Researcher: The target is the GRAM domain of ankyrin repeat-containing protein kinase A from Dictyostelium discoideum.

Target sequence: RDFHFIFRGCGIPLDEFPLDSYVCGLYSYFAHGRLYLTESYVCFYDGFVFDRTKERTKIIKVSNIASIEKRS

Starting minibinder: LSEKFRKYLERLLELFRKNPDANNDELGPEIADPEKADEETRRLANREIAELAKNEGLPEPGEYYVIIIASGGVMIFYMSGEDFERFLEILLKL

This is the structural model for those sequences.
Amino acid sequence: RDFHFIFRGCGIPLDEFPLDSYVCGLYSYFAHGRLYLTESYVCFYDGFVFDRTKERTKIIKVSNIASIEKRS
Amino acid sequence: LSEKFRKYLERLLELFRKNPDANNDELGPEIADPEKADEETRRLANREIAELAKNEGLPEPGEYYVIIIASGGVMIFYMSGEDFERFLEILLKL
Repeated sequence: RDFHFIFRGCGIPLDEFPLDSYVCGLYSYFAHGRLYLTESYVCFYDGFVFDRTKERTKIIKVSNIASIEKRS
Repeated sequence: LSEKFRKYLERLLELFRKNPDANNDELGPEIADPEKADEETRRLANREIAELAKNEGLPEPGEYYVIIIASGGVMIFYMSGEDFERFLEILLKL
């Protein structure tokens, strides 16, 4: 529901909101999560992670992106 | 976005529109900022790509693996082609 609650503690400014979001999954499973794009961040949230050894959220600052690659 | 990275994204979007099944092999990896994709980051990306190939987690038809390489990390996921195209279009407007 609330983008900033999901990514609390990630350092995303409270005045940044998602421009769009996408259903996506991790490469090794058809586990379904959601990717959010803000002005400054690409943010991934996996709503199905219950394993405490796995990361539930992942963010990348857009300005830090070196490459985006597509594989089929 | 740097000018170099923006031009790379434009070429990637054009390539995908022409041939959704094409890989980055036609473009090769491009790095907008070499300091953001140092040797350690490259090794991590290559290791995760190798893990993907070993596990053979093929996407569903019309979905693609997307790899985002940035300083300090790599993000690998899959999404539909329509969503990836929209994602790139928004990035280009930033």

Modeller: Every structure and effect described here is a computed prediction, not a measurement.

Researcher: Would F16E, L52W and I68Q tighten or loosen the binder's grip?

Modeller: Loosen it, the prediction says. Binder Ile68 sits against target Ile60, Ile65 and Ile68, a hydrophobic patch that probably suits glutamine poorly. Binder positions 16 and 52 also lose target Lys70 and Tyr27 respectively, and the pose shifts, so no single cause is isolated.

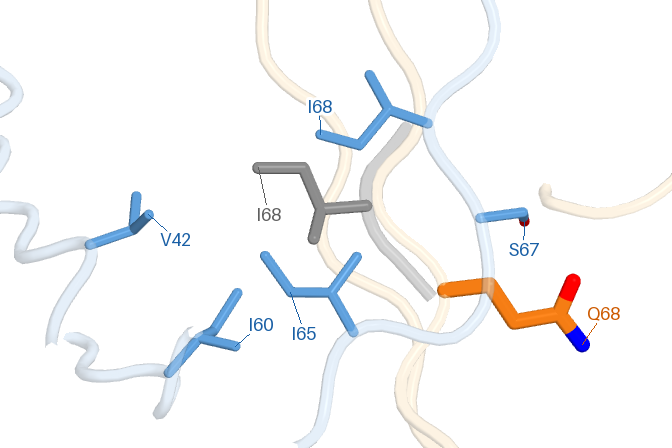
I68Q near target Ile60, Ile65 and Ile68, with the old side chain gray, the new one orange and target residues blue. Each close-up shows one of several predicted models, with close polar atoms joined by dashes; some don't hold up in repeat predictions, and the text doesn't count them.

Researcher: Is it true that the F5V, A22E, V66N, D83Y mutant binds more poorly than the parent sequence?

Modeller: Yes, predicted binding is far poorer, with no reliable placement to interpret. In the parent, binder Phe5 lies along target Ile65 to Ile68. Valine may be too small there, though any of the four mutations could contribute.

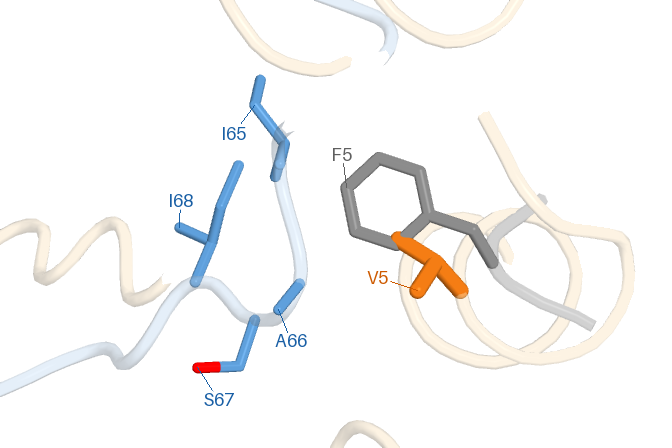
F5V with target Ile65, Ala66, Ser67 and Ile68.

Researcher: Does the Y8H, I67D, I69V mutant bind more tightly or more loosely?

Modeller: More loosely, as modelled. The binder's first strand stays paired, its Asp67 gains a salt bridge to target Arg71, and its His8 a hydrogen bond to target Glu69. Lost bonds to the backbone of target Lys70 and Ser63 may outweigh these.

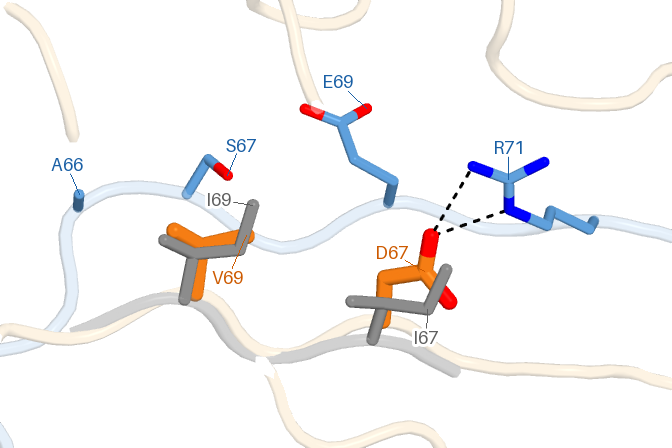
I69V and I67D with target Ala66, Ser67, Glu69 and Arg71.

Researcher: With N24S, P59L and I90S, would binding suffer?

Modeller: No, predicted binding improves greatly, and this becomes the parent sequence. In a binder loop, Ser24 adds a hydrogen bond to target Glu69. In the third helix, Ser90 replaces isoleucine's packing with hydrogen bonds to target Asp20 and Tyr22. Small hydroxyl groups plausibly suit these polar sites, but neither mutation is isolated. Binder position 59 makes no lasting contact either way.

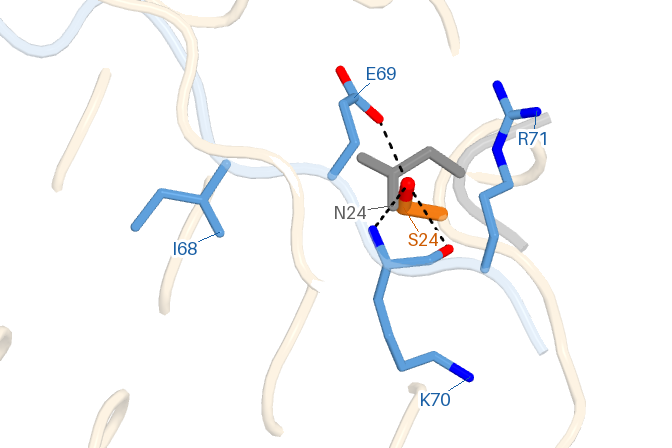
N24S with target Ile68, Glu69, Lys70 and Arg71.

Researcher: Does the E30K, Y78P, S90A mutant retain less affinity than the parent sequence?

Modeller: Yes, it is predicted to retain less. Proline lacks an amide hydrogen, probably explaining why the binder's second strand loses its backbone bond to target Gly25. Binder Ala90 gives up serine's hydrogen bonds, and binder Lys30 brings positive charge near target Arg71.

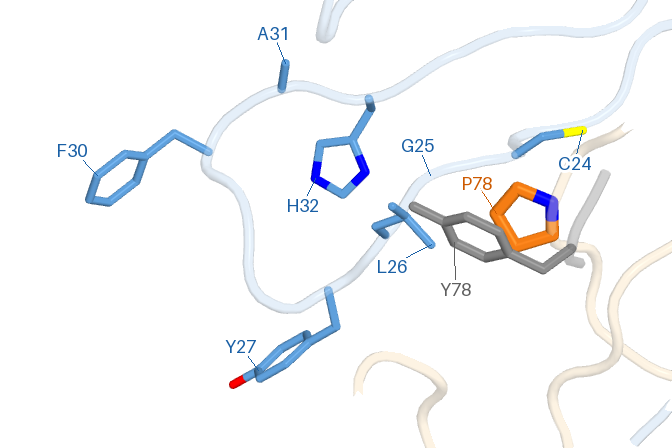
Y78P with target Gly25, Leu26 and Tyr27.

Researcher: With I49D, Y65D, I67L and Y78H, should we expect improvement?

Modeller: No, expect a decline. The strands stay paired, and binder Asp49 gains a salt bridge to target Arg71. However, binder position 78 no longer rests on target Tyr27, and binder Ser24 loses its bond to target Glu69, which may matter more.

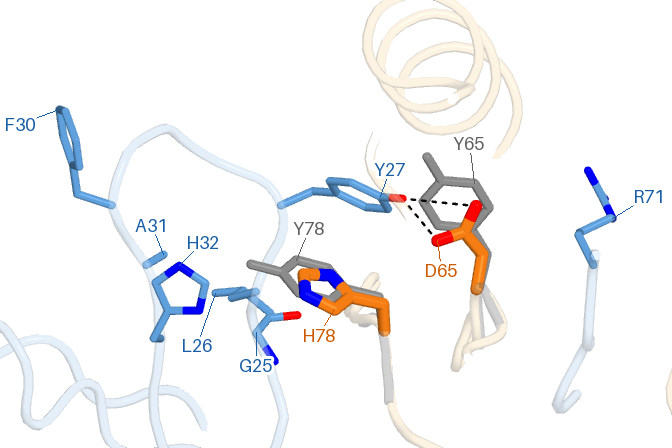
Y78H and Y65D with target Gly25, Tyr27 and Arg71.

Researcher: Would Y8N and A53S tighten or loosen the grip?

Modeller: Tighten it, by prediction, and both are carried forward. In the binder's first helix, Asn8 keeps tyrosine's hydrogen bond to the backbone of target Ile68, while binder Ser53 makes no lasting contact. Binder Leu12 and Ile68 now pack against target Ile68, perhaps because asparagine leaves more room.

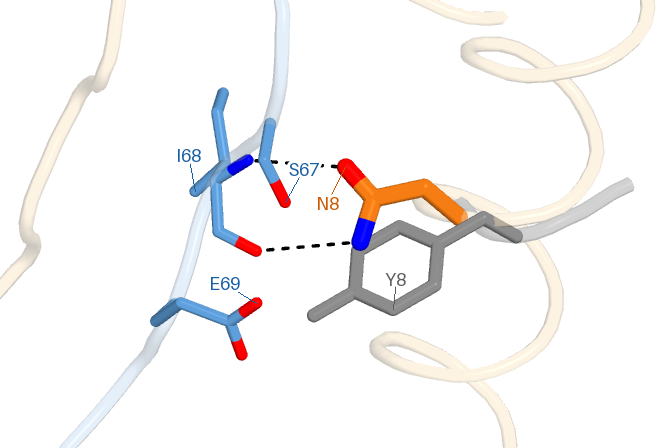
Y8N with target Ser67, Ile68 and Glu69.

Researcher: Is it true that the L1M, L52A, S71K, I76T mutant binds more poorly?

Modeller: No, predicted binding is comparable, so the parent stays. Binder positions 52 and 76 let go of target Tyr27, possibly offset by the new methionine touching target Val62 and the lysine lying against target Asn64.

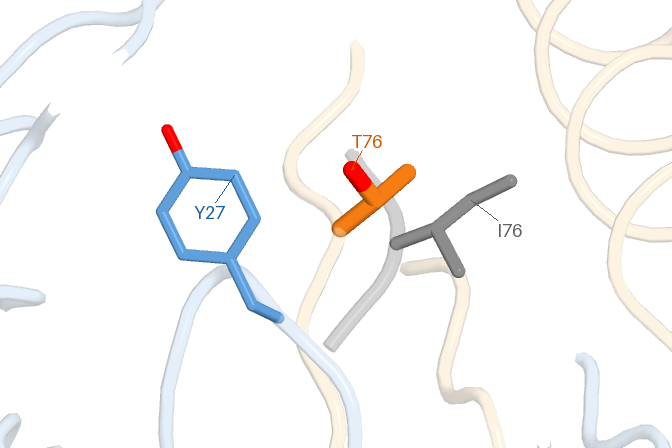
I76T with target Tyr27.

Researcher: Does the A37V, L52A, S71K, I76T mutant bind more tightly or more loosely?

Modeller: More loosely, in the prediction. The same contacts with target Tyr27 go, and binder Ser24 also loses its bonds to target Lys70. Binder position 37 only grazes target Ala66 before and after, so its contacts don't explain the difference from the previous mutant.

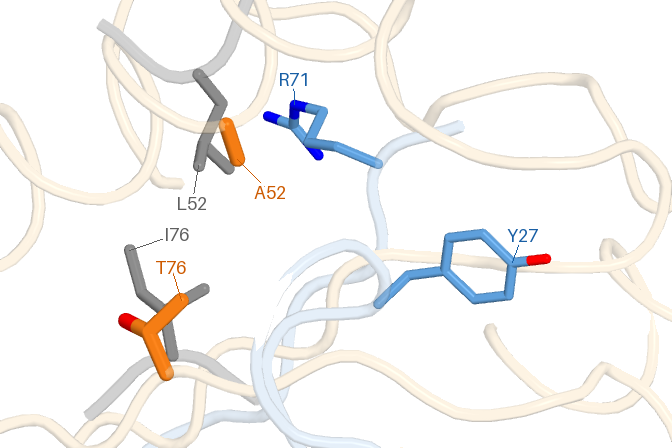
L52A and I76T with target Tyr27 and Arg71.

Researcher: With K36L, I49Y and Y78K, would binding suffer?

Modeller: Yes, it is expected to suffer. Binder Leu36 cannot make lysine's hydrogen bond to the backbone of target Ser63. Binder Lys78 stays paired with target Gly25 but loses the ring's packing there and on target Tyr27. Binder position 49 still touches target Arg71.

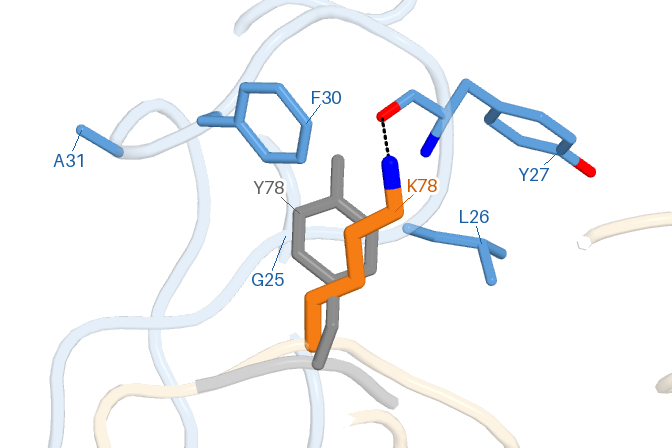
Y78K with target Gly25, Tyr27 and Phe30.

Researcher: Does the L12F, Y65V mutant retain less affinity?

Modeller: Yes, computed affinity is lower. Binder Val65 keeps its backbone pairing but seems too short to cover target Tyr27 and Arg71 as tyrosine does. Binder position 12 also moves from target Ile68 to Lys70.

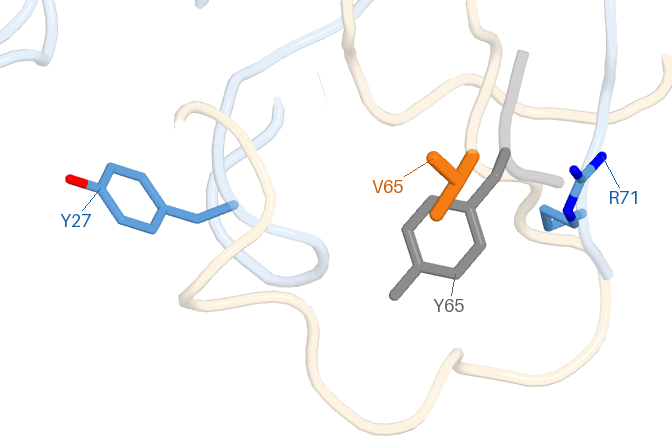
Y65V with target Tyr27 and Arg71.

Researcher: Should we expect D33Y, I49E and I69Y to improve the binder?

Modeller: No, expect no meaningful change. Binder Glu49 forms a salt bridge with target Arg71 but approaches target Glu69, so the charge effects may cancel. Binder Tyr33 loses a backbone bond to target Ala66, while binder Tyr69 preserves the strand pairing.

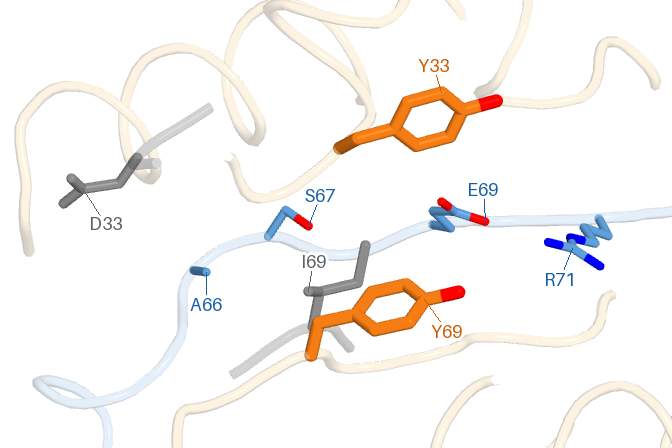
I69Y and D33Y with target Ala66, Ser67 and Glu69.

Researcher: Would S24D, I67V, Y78I and S90T tighten or loosen the grip?

Modeller: Likely neither, as modelled. Binder Asp24 loses serine's bonds to target Glu69 and Lys70, and binder Thr90 trades hydrogen bonds for contact with target Leu19 and Leu37. Valine and isoleucine suit strands and keep the backbone pairing, which may cushion the losses.

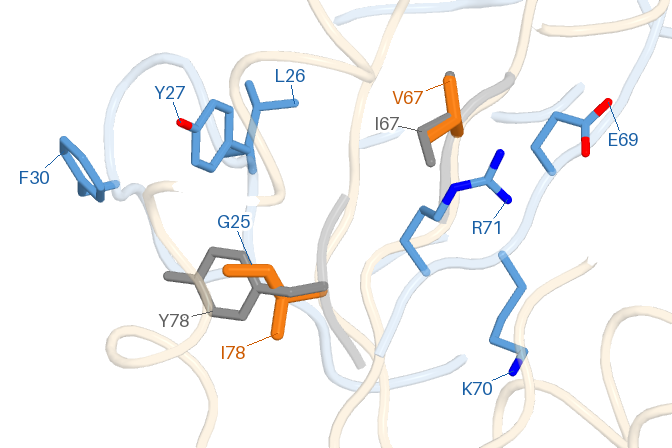
Y78I and I67V with target Gly25, Tyr27 and Glu69.

Researcher: Is it true that the M75A, I76T mutant binds more poorly?

Modeller: No, computed binding is comparable, and the parent stays. Binder Ala75 gives up most of methionine's contact with target Leu26, Lys58 and Ile60, apparently at little cost. Binder Thr76, branched like isoleucine, still pairs with target Tyr27.

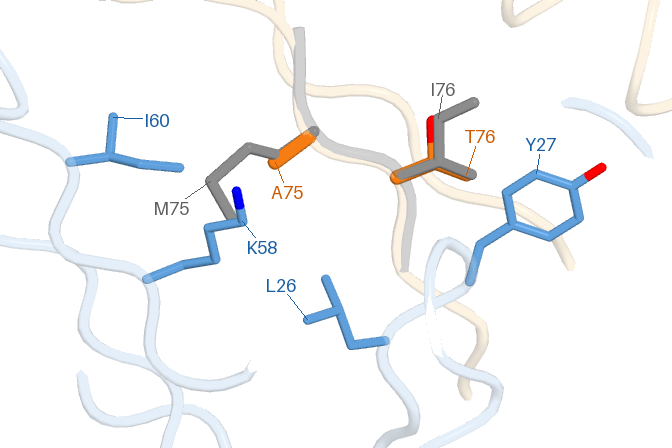
I76T and M75A with target Leu26, Tyr27, Lys58 and Ile60.

Researcher: Does the F5Y, I69T, Y78S, R86L mutant bind more tightly or more loosely?

Modeller: More loosely, by prediction. The binder's ring at position 5 leaves target Ile65 and Ile68 for Val62, and binder Leu86 loses the salt bridge to target Asp20. The threonine and serine add hydrogen bonds to target Ser67 and Gly25 but give up packing, apparently without making up the loss.

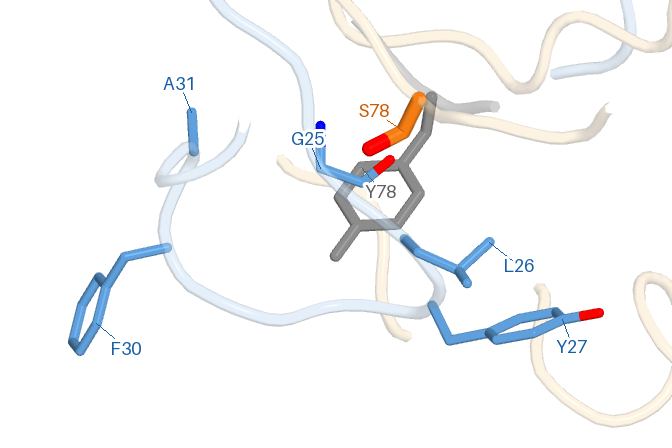
Y78S with target Gly25, Leu26 and Tyr27.

Researcher: With S71K, G73I, M75A and I76T, would binding suffer?

Modeller: No, predicted binding improves slightly, making this the parent sequence. Binder Ile73 reaches target Ile60, where glycine makes no lasting contact, and binder Lys71 adds packing against target Asn64. Since M75A with I76T is neutral, the gain plausibly involves one or both of these additions.

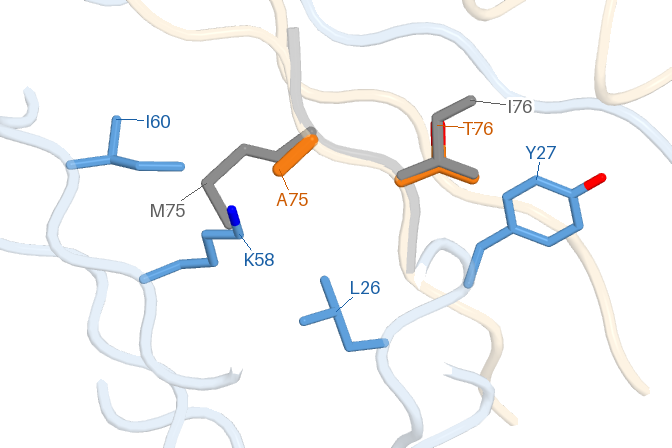
I76T and M75A with target Leu26, Tyr27, Lys58 and Ile60.

Researcher: Does the Y78I, D83E mutant retain less affinity?

Modeller: No, predicted affinity is about the same. Binder Ile78 keeps the backbone bond to target Gly25 but sheds tyrosine's contacts, including target Tyr27, Phe30 and His32, suggesting the ring is dispensable here. Binder Glu83 touches target Tyr22 just as aspartate does.

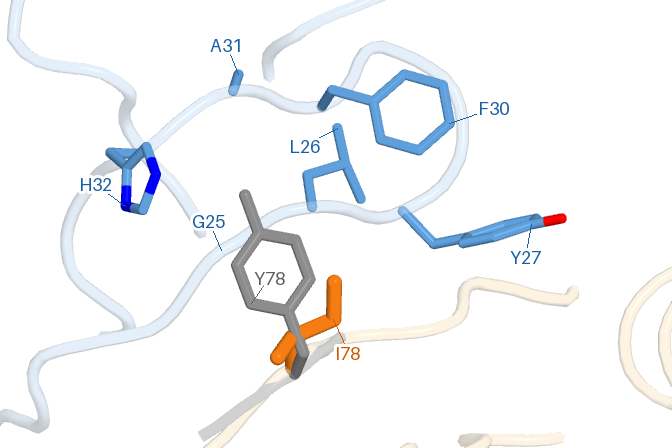
Y78I with target Gly25, Tyr27, Phe30 and His32.

Researcher: With A22Q, A32V, A70N and M79I, should we expect improvement?

Modeller: No, expect a decline. Binder position 70 moves from target Asn64 and Ile65 to Ile60, a hydrophobic neighbour that may suit asparagine poorly. The other mutated positions change little, though hydrogen bonds to target Ala66, Ile68 and Glu69 disappear elsewhere.

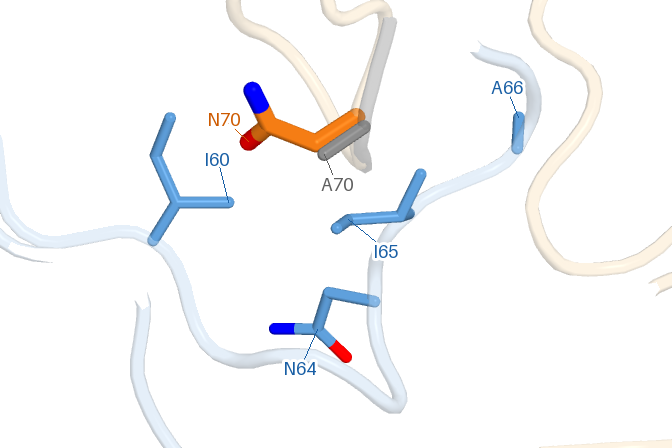
A70N with target Ile60, Asn64 and Ile65.

Researcher: Would K36L and Y78I tighten or loosen the grip?

Modeller: Likely neither, in the prediction. Binder Leu36 loses the bond to target Ser63, while binder Ile78 stays paired with target Gly25. Although the parent differs, this suggests K36L alone doesn't explain the earlier decline alongside I49Y and Y78K.

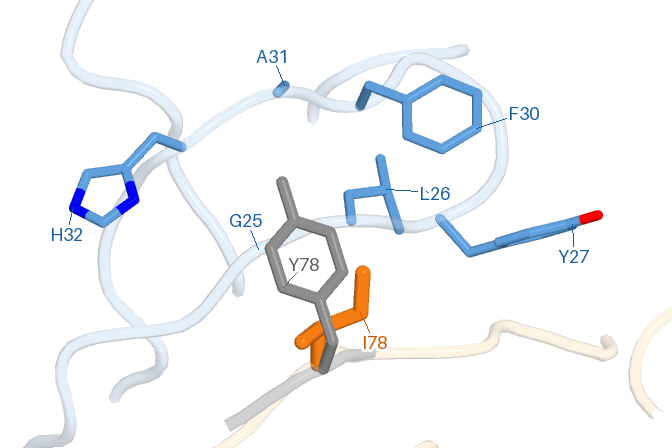
Y78I with target Gly25, Tyr27, Phe30 and His32.

Researcher: Which design ranks best overall?

Modeller: The one carrying Y8N, N24S, A53S, P59L, S71K, G73I, M75A, I76T and I90S. It is predicted to bind far better than the start, with a confidently modelled interface.

Its sequence: LSEKFRKNLERLLELFRKNPDANSDELGPEIADPEKADEETRRLANREIAELSKNEGLLEPGEYYVIIIAKGIVATFYMSGEDFERFLESLLKL

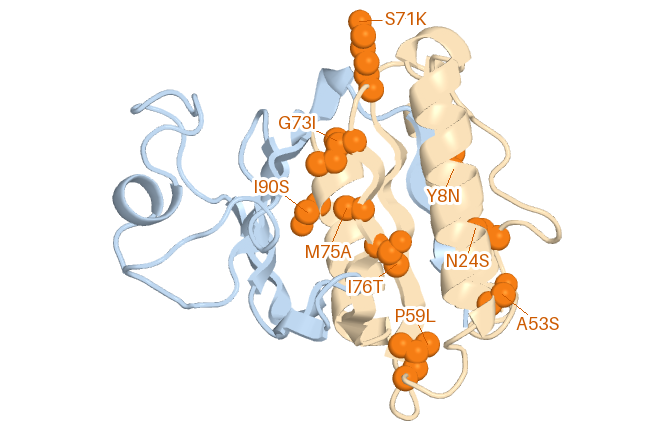
The final complex, with the target pale blue, the binder pale orange and side chains that differ from the start as orange spheres.

Researcher: What does this target want from a binder?

Modeller: The predictions favor two paired strands: binder positions 65 to 71 along target Arg71 to Asn64, and binder positions 76 and 78 against target Tyr27 and Gly25. They favor hydrophobic side chains at binder positions 5, 12, 68 and perhaps 73, covering target Ile60, Ile65 and Ile68, with binder Tyr65 over target Tyr27 and Arg71. Binder Phe77 and Phe87 also pack broadly, though no mutant tests them.

Around this core, they favor small polar side chains at binder positions 8, 24 and 90, bonding to the target's Ile68 backbone, Glu69, Asp20 and Tyr22, and keeping binder Arg86 beside target Asp20. Binder position 78 accepts tyrosine or isoleucine, whereas mutants with proline, histidine, lysine or serine there all rank lower. The predictions also disfavor mutants that replace binder Phe5 or Tyr65, or put polar side chains at binder positions 68 or 70. Because the mutations come in groups, each preference remains an inference.